Side-chain swaps in a minibinder against a flavin reductase family protein

The target is a flavin reductase family protein from Streptomycetaceae.

Target sequence: MNHDLRTVMRHFATGVCVVSTYTDGAEGRRHDAITVNSLTSVSLDPAIITLCFRHDSRFLADLRTAGVWGVSILDRESEGHARAFAKDPESRQASMASAAHSFGDATGVLLLEAAGWMEVAYRDELVIGDHVMVIGEVVRLGAADSTAPLIFLQGGFHTLELTRS

Starting binder sequence: GIRPEVQTRTLRFPDGQRIVLIVRSFHDDDNDDTFVIMTVIHFRPDGVSVRVIPQQFRSNDDDSELSS

Structure prediction before any mutation:
């Protein structure tokens, strides 16, 4: 019996984040946000991260045009946001209107209430199979002092209780 | 079989630091799967460091970026 990569990766727990960007048009700025779990830290100084998107993602096309994006690392109280921003574009737009958020001072990107957040500038990308790995430089960041994370594992969301170190 | 592809990106910074990402991707023709090994070479004033980050592709589509 052959396992595919998806079934194997179900055993690898990840955090969950919401990635945001915007487009500017004649009627003003339109924000979009999607739930992802592919965040990777590449370098701390300079601060470099990567994210992966399908090559035909409309969100990716908007991100390329904006040249900036936001990352909101979700806590256990935000499972609802994780589910809402994993839906189709129209559903995500409706959820965005009702979600508590702020805008990043450096980039203007939408940021959700989160355990941590980043404002990121586009640096480069590369195509890997059916995905694109986007490389970004973090220009501003912040975090809550102590927050239990939202975890994605076995195709579902889970929580952890943090312990003092 | 598995056929590796190698791509390189160089990030240059005003202070002279460089980060070279060497991305080796492996496509499994039999299963149409792809996985990635990223080597990060960081050139700093005080030396050079190398880090290897295994990456797997998670399904990121327009309506869902969560993969299992």
């Amino acid at each position: 019996m052959n396992h595919d990569l998806r079934t194997v990766m179900r055993h690898f727990a990840t955090g969950v984040c919401v990635v945001s960007t915007y487009t500017d048009g004649a009627e003003g700025r339109r924000h979009d946000a999607i739930t992802v779990n592919s965040l990777t830290s590449v370098s701390l100084d300079p601060a470099i991260i990567t994210l992966c998107f399908r090559h035909d993602s409309r969100f990716l096309a908007d991100l390329r045009t904006a040249g900036v994006w936001g990352v909101s690392i979700l806590d256990r109280e935000s499972e609802g946001h994780a589910r809402a921003f994993a839906k189709d574009p129209e559903s995500r737009q409706a959820s965005m209107a009702s979600a508590a958020h702020s805008f990043g001072d450096a980039t203007g990107v939408l940021l959700l209430e989160a355990a941590g957040w980043m404002e990121v500038a586009y640096r480069d990308e590369l195509v890997i199979g059916d995905h694109v790995m986007v490389i970004g430089e973090v220009v501003r960041l912040g975090a809550a002092d102590s927050t239990a994370p939202l975890i994605f594992l076995q195709g579902g969301f889970h929580t952890l209780e943090l312990t003092r170190s | 079989g598995i056929r590796p592809e190698v791509q390189t990106r160089t990030l240059r910074f005003p202070d002279g630091q460089r980060i070279v990402l060497i991305v080796r991707s492996f496509h499994d023709d039999d299963n149409d799967d792809t996985f990635v090994i990223m080597t990060v070479i960081h050139f700093r004033p005080d030396g050079v460091s190398v880090r290897v980050i295994p990456q797997q592709f998670r399904s990121n589509d327009d309506d869902s970026e969560l993969s299992s």

All structures and binding outcomes described here are computed predictions, and none has been measured.

The first mutant applies F13I/M38Y/F57W to the starting binder, which serves as the reference. The binder's Phe13 rests on target Pro46, Ile48, Arg123 and Glu137, its Met38 grazes Val42 and Met133, and its Phe57 lies against Cys52, Ile128 and His131. The result is a large predicted loss. The mutant cannot be placed reliably on the target, so no contacts explain the loss and no single swap can be blamed.

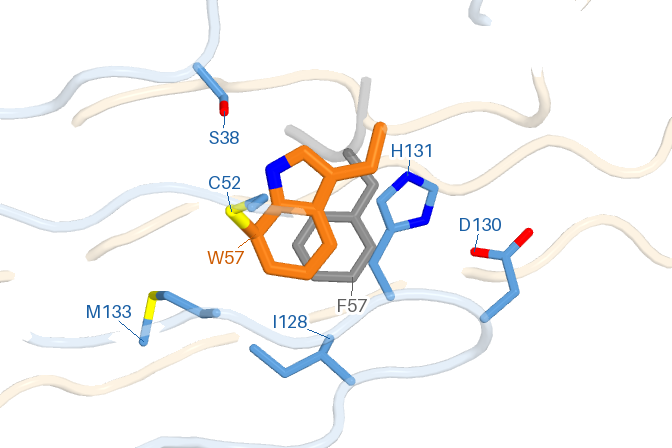
F57W, with the old side chain in gray, the new one in orange, and target residues including Cys52, Ile128 and His131 in blue. Here and below, any dashes link polar atoms that lie close in one sampled model; the discussion ignores those that don't recur across predictions.

Q56Y replaces a glutamine in the binder's fourth strand that lies against Leu5 and Met9 of a target helix. The swap is expected to help, and this mutant becomes the reference. Tyr56 keeps those partners and adds target Arg6, to which the backbone of binder Asn31 now forms a hydrogen bond. The broad aromatic ring probably covers this helix face better than glutamine does.

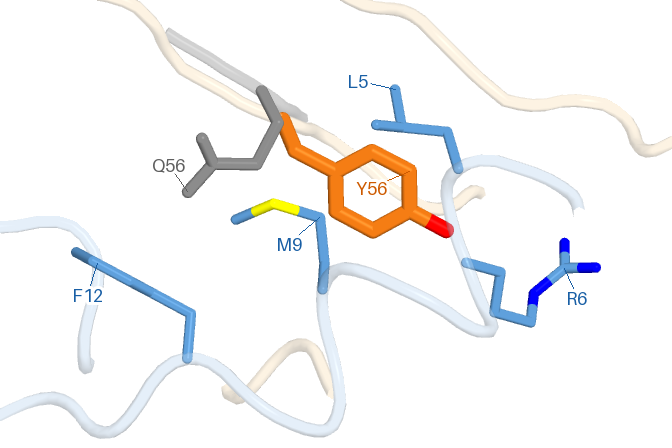
Q56Y beside target Leu5, Arg6 and Met9.

M38Y, now made alone, changes a third-strand methionine that contacts target Met133. It is expected to hurt badly. Tyr38 touches target Thr40, Thr50 and Met133 and hydrogen bonds to Thr50, while binder Gln55 and Ser67 gain bonds to target Ser38 and Asn37, respectively. These added contacts do not explain the loss, although a rigid, polar-tipped ring may fit here less comfortably than flexible methionine.

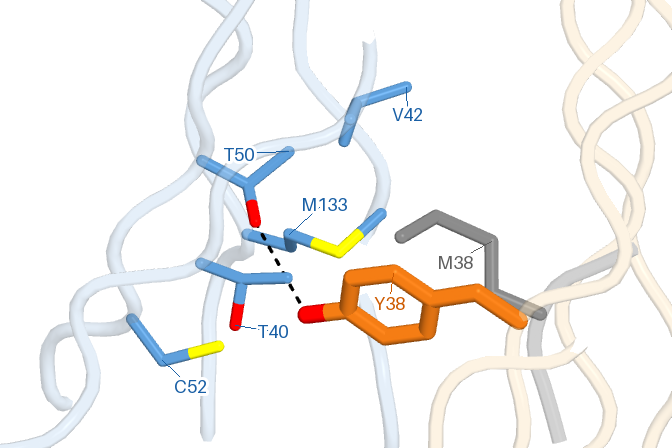
M38Y among target Thr40, Thr50 and Met133.

F57L trims the fourth-strand phenylalanine, which in the reference meets target Cys52 and His131. A predicted gain follows, and the swap is carried forward. Leu57 holds the same partners. Elsewhere, binder Val23 settles against target Ile128, binder Asn31 against target Arg6, and the backbone of binder Arg58 bonds to target His131. A smaller hydrophobic side chain may let the surrounding surfaces sit closer.

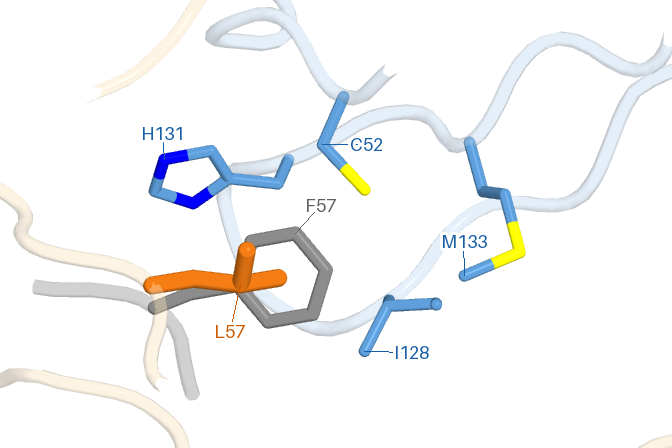
F57L with target Cys52, Ile128 and His131.

In the third strand, H42R alters a histidine that only brushes target Ser43, Asp45 and Pro46. The prediction is a loss. Arg42 forms a hydrogen bond to Ser43, but binder Arg44 loses its bond to the backbone of target Asp45, and binder Arg58 its backbone bond to target His131. A long positive side chain may displace the nearby Arg44.

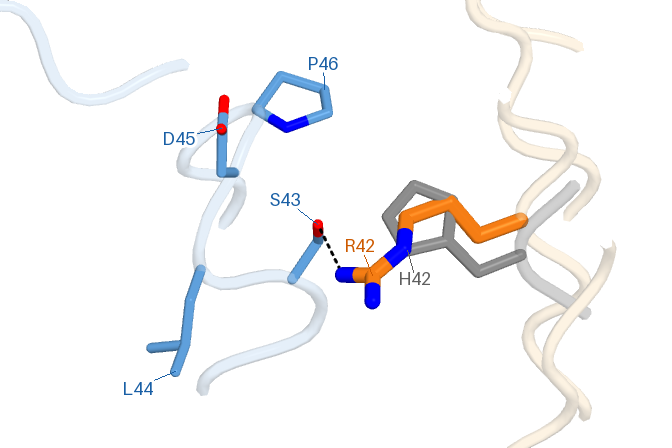
H42R near target Ser43, Asp45 and Pro46.

Q55M removes a fourth-strand glutamine that hydrogen bonds to target Thr40 and the backbone of Ser38. Predicted binding is about the same, and the reference stands. Met55 gives up those bonds and leans on target Met133, apparently an even trade of polar for nonpolar contact.

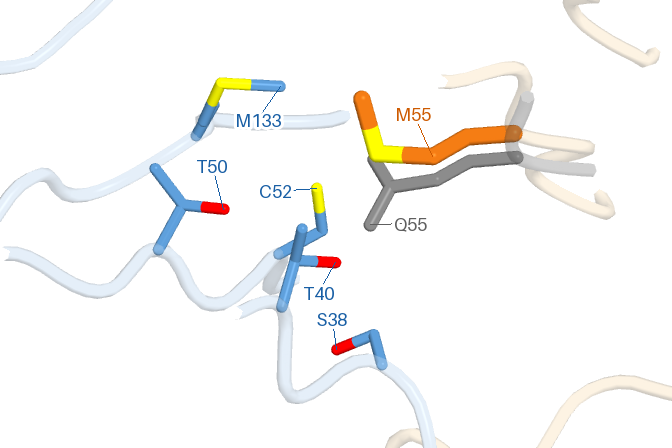
Q55M with target Ser38, Thr40 and Met133.

Y56E puts glutamate in place of the tyrosine covering target Leu5, Arg6 and Met9. The predicted loss is large. Glu56 still reaches Leu5 and Met9 but leaves Arg6, despite their opposite charges. Binder Asn31 and Arg44 lose hydrogen bonds to target Asp4 and Asp45, although binder Ser67 gains one to target Asn37 and binder Arg58 no longer crowds target Arg10. This helix face seems to suit a broad, mostly nonpolar partner better than a carboxylate.

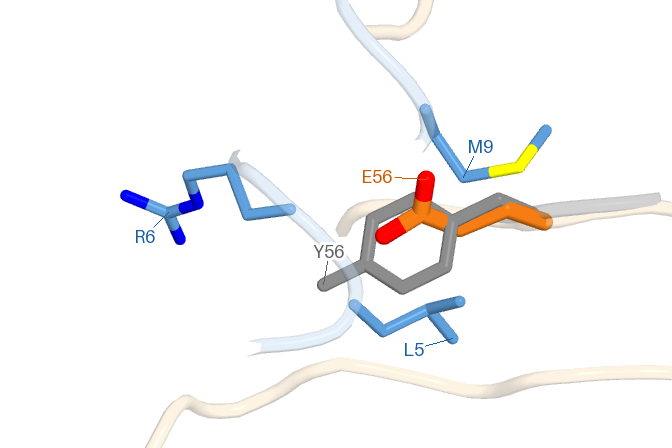
Y56E facing target Leu5, Arg6 and Met9.

S67R changes a serine in the binder's tail that has no stable partner on the target. The swap is expected to make little difference and is not kept. Arg67 merely skims target Gly155, probably leaving most of its side chain in solvent.

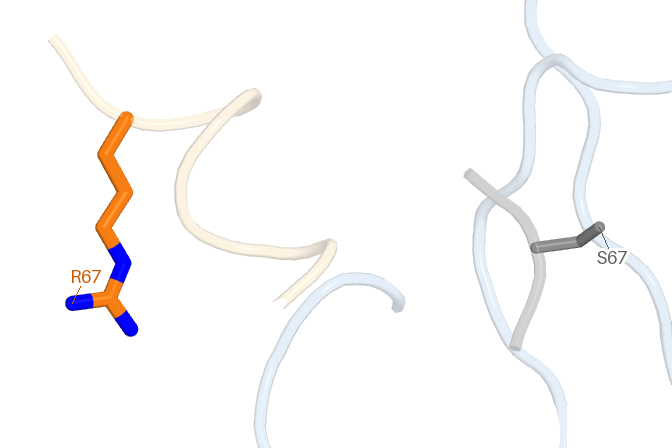
S67R, with the old binder laid onto the new pose and no target residue close enough to draw.

R12D/H27Q/Q55M spans the first, second and fourth strands. Binder Arg12 bonds through its backbone to target Arg123, binder His27 makes no lasting contact, and binder Gln55 bonds to target Ser38 and Thr40. Together the swaps are expected to help, and all three enter the reference. Asp12 keeps the backbone bond, Gln27 grazes target Gly129 and Met55 rests on target Met133, while binder Asn31 loses its bond to target Asp4. Because Q55M alone is neutral, the gain presumably involves the other swaps or the combination. Reversing a positive charge near Arg123 could contribute, but no mutant isolates that effect.

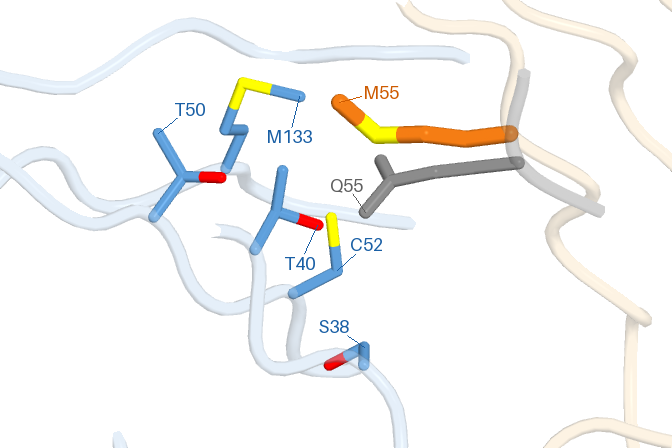
Q55M in the triple mutant, with target Ser38, Thr40 and Met133.

D12L/D32A/Y56E alters binder Asp12, with its backbone bond to target Arg123, binder Asp32, in faint contact with target Asp130, and binder Tyr56, on the target helix. This combination is expected to hurt greatly. Leu12 and Ala32 preserve the earlier contacts, whereas Glu56 scarcely reaches target Arg6 and Met9, and binder Arg58 parts from Arg6. Y56E is the likeliest cause, given its effect alone, though the other swaps may add to it.

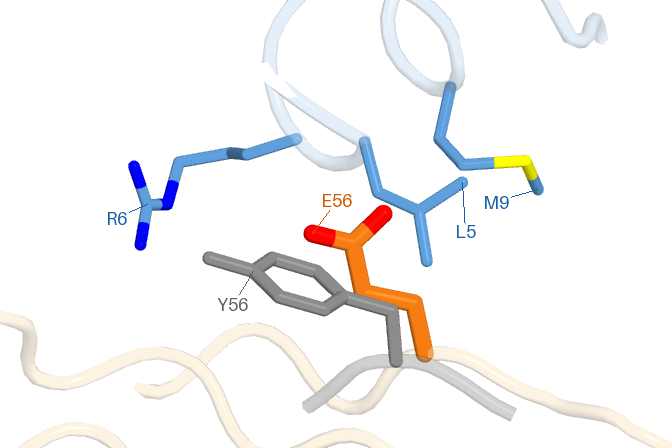
Y56E in the triple mutant, with target Leu5, Arg6 and Met9.

R9V shortens a first-strand arginine that lies across target Asp124, Leu126 and Ile135, forming a salt bridge with Asp124 and a hydrogen bond to the backbone of Glu125. A loss is predicted. Val9 retains the packing but neither polar interaction, which suggests that the arginine's charged tip matters at this target strand.

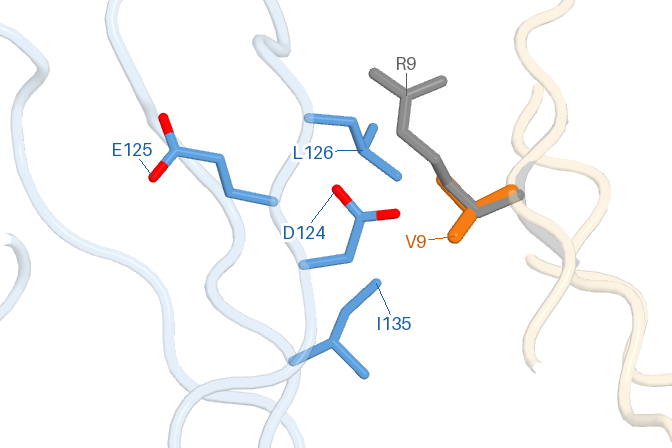
R9V against target Asp124, Glu125, Leu126 and Ile135.

Earlier in the same binder strand, E5R reverses the charge of a glutamate with no consistent target contact. Predicted binding hardly moves, so glutamate stays. Arg5 only brushes target Val127 and is probably too peripheral for its charge to matter.

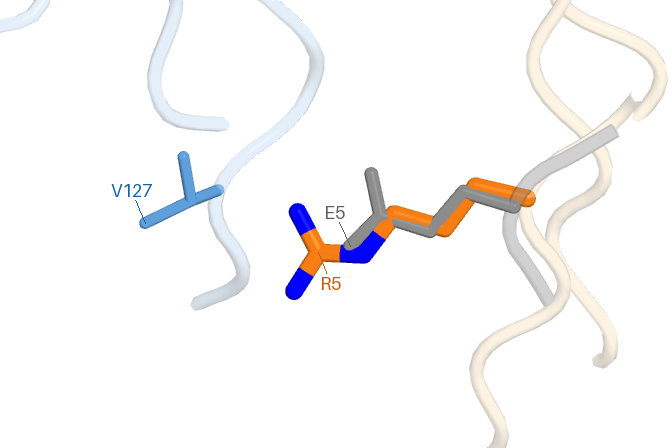
E5R next to target Val127.

R58Q neutralizes a binder loop arginine that touches target Arg6 and sits close to the positive charges of both Arg6 and Arg10. Neither gain nor loss is predicted, and the reference is unchanged. Gln58 still touches Arg6, without the like-charge pairing. Any repulsion may have been weak, as it often is between charges screened by water.

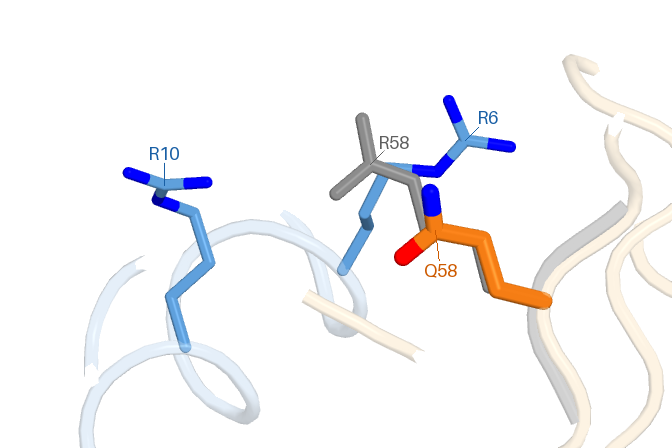
R58Q alongside target Arg6 and Arg10.

E65D shortens a tail glutamate that contacts target Val36, Phe53 and Arg54 and bonds to the Arg54 backbone. The swap is expected to be neutral and is not adopted. Asp65 makes only glancing contacts, with target residues including Val36, Asn37 and Cys52. The lost interactions cost little, perhaps because the tail can settle in several ways.

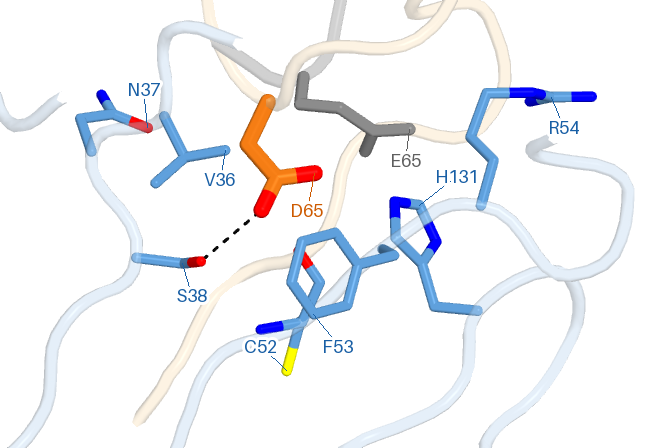
E65D among target Val36, Asn37, Phe53 and Arg54.

In the second strand, S25V enlarges a serine that lightly touches target Ile128. The outcome is a large predicted loss. Val25 now presses on Ile128, but binder Val23 loses its own contact with that residue. The branched side chain may act as a wedge where there is little spare room.

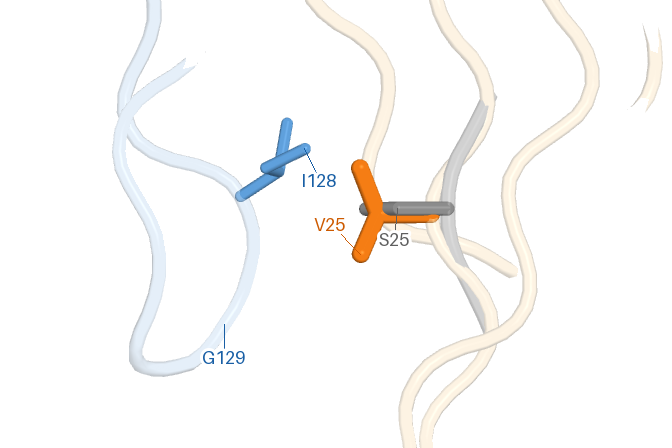
S25V beside target Ile128 and Gly129.

S25L replaces the same serine, at the edge of target Ile128, with a longer side chain that branches farther from the backbone. It too is expected to hurt severely. Leu25 contacts Ile128, while binder Gln7 loses its packing against target Leu126 and binder Asn31 against target Arg6. Both hydrophobic replacements gain a local contact and disturb others, suggesting that this position needs to stay small, and perhaps polar.

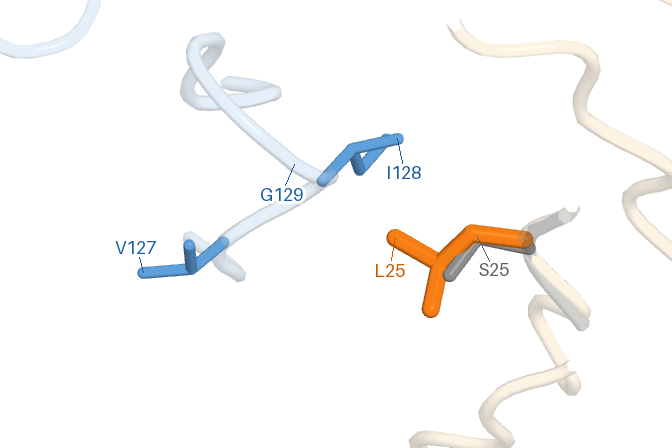
S25L beside target Val127, Ile128 and Gly129.

S68Q lengthens the binder's C-terminal serine, which skims target Arg10, Phe152 and Gly155. The prediction is essentially unchanged, and serine is retained. Gln68 lies against Arg10 and Phe152 and bonds to the backbone of target Phe12. The cost of ordering a mobile chain end may cancel the benefit.

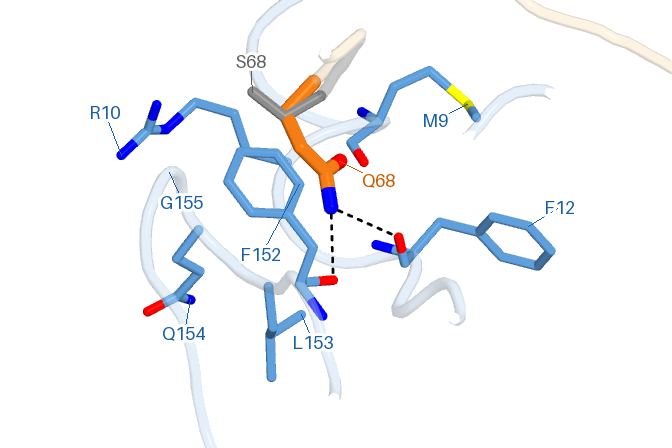
S68Q with target Arg10, Phe12 and Phe152.

R9H returns to the binder arginine that pairs with target Asp124, bonds to the Glu125 backbone and covers Leu126 and Ile135. Histidine is expected to hurt. It hydrogen bonds to Asp124 and still touches Leu126, but the salt bridge, the Glu125 bond and the Ile135 contact disappear. Binder Gln7 and Leu11 also lose their packing against target Leu126 and Ile48. As with valine, the likely deficit is arginine's reach and charge.

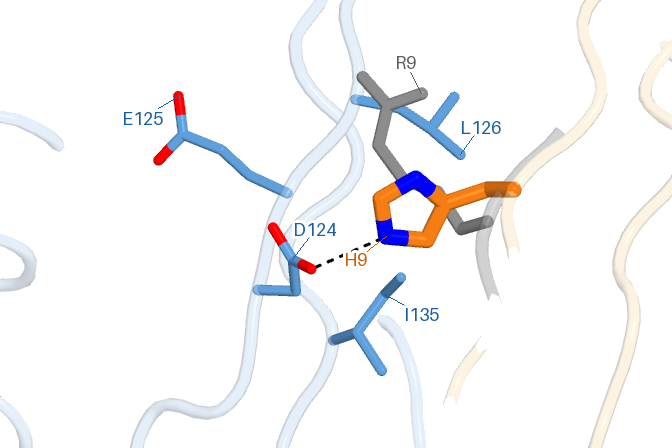
R9H against target Asp124, Glu125 and Leu126.

Q7W introduces tryptophan where a first-strand glutamine rests on target Leu126 and bonds to the backbone of Val127. A large loss is predicted. Trp7 keeps both interactions and adds packing with target Val127 and Ile128, but binder Leu57 loses touch with Ile128. The contacts do not fully explain so large an effect, although the bulky ring may crowd the region around Ile128, as the swaps at binder position 25 appear to do.

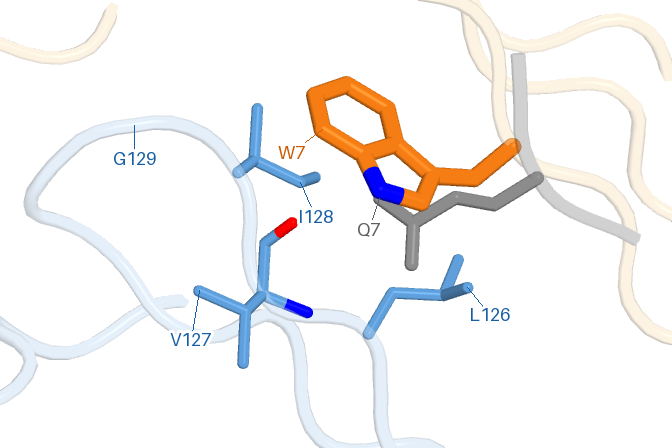
Q7W over target Leu126, Val127 and Ile128.

The best design overall is therefore the reference carrying R12D/H27Q/Q55M/Q56Y/F57L, a large predicted gain over the starting binder.

Final binder sequence: GIRPEVQTRTLDFPDGQRIVLIVRSFQDDDNDDTFVIMTVIHFRPDGVSVRVIPMYLRSNDDDSELSS

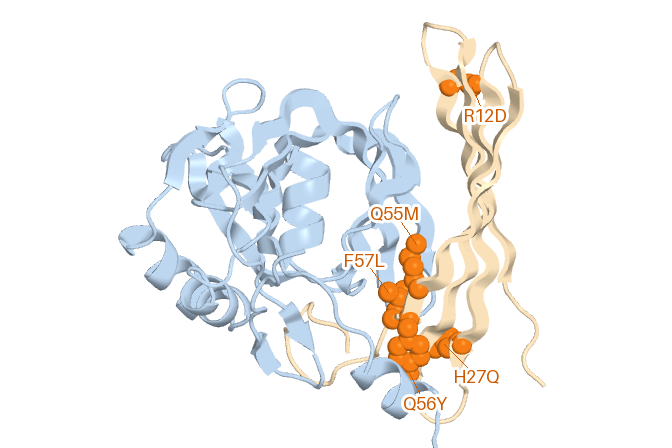
The whole final complex, with the target in pale blue, the binder in pale orange and side chains that differ from the start as orange spheres.

The predictions favor a binder whose strands lay well-fitted nonpolar side chains across the target, with specific polar contacts alongside. Binder position 56 prefers tyrosine against target Leu5, Arg6 and Met9, and position 57 prefers leucine to phenylalanine beside target Cys52, Ile128 and His131. Binder position 9 favors arginine, which reaches both target Asp124 and the Glu125 backbone. Methionine suits binder position 38 against target Met133, while position 55 accepts methionine or glutamine. Near target Leu126 and Ile128, the predictions favor keeping the binder's slender Gln7 and small Ser25.

Other modelled contacts are not tested individually. Binder Leu11, Phe13 and Ile19 cover the patch around target Pro46 and Ile48, binder Arg51 bonds to the backbone of target Ser41 and Val42, and binder Leu66 rests against target Phe152 and Phe157.

The predictions disfavor the bulkier side chains tried at binder positions 7, 25 and 38, glutamate at 56, arginine at 42 and shorter, uncharged residues at 9. They are indifferent to the swaps at 5, 58, 65, 67 and 68. Against this target, they favor side chains that preserve the fit of their neighbors over those that simply add contacts of their own.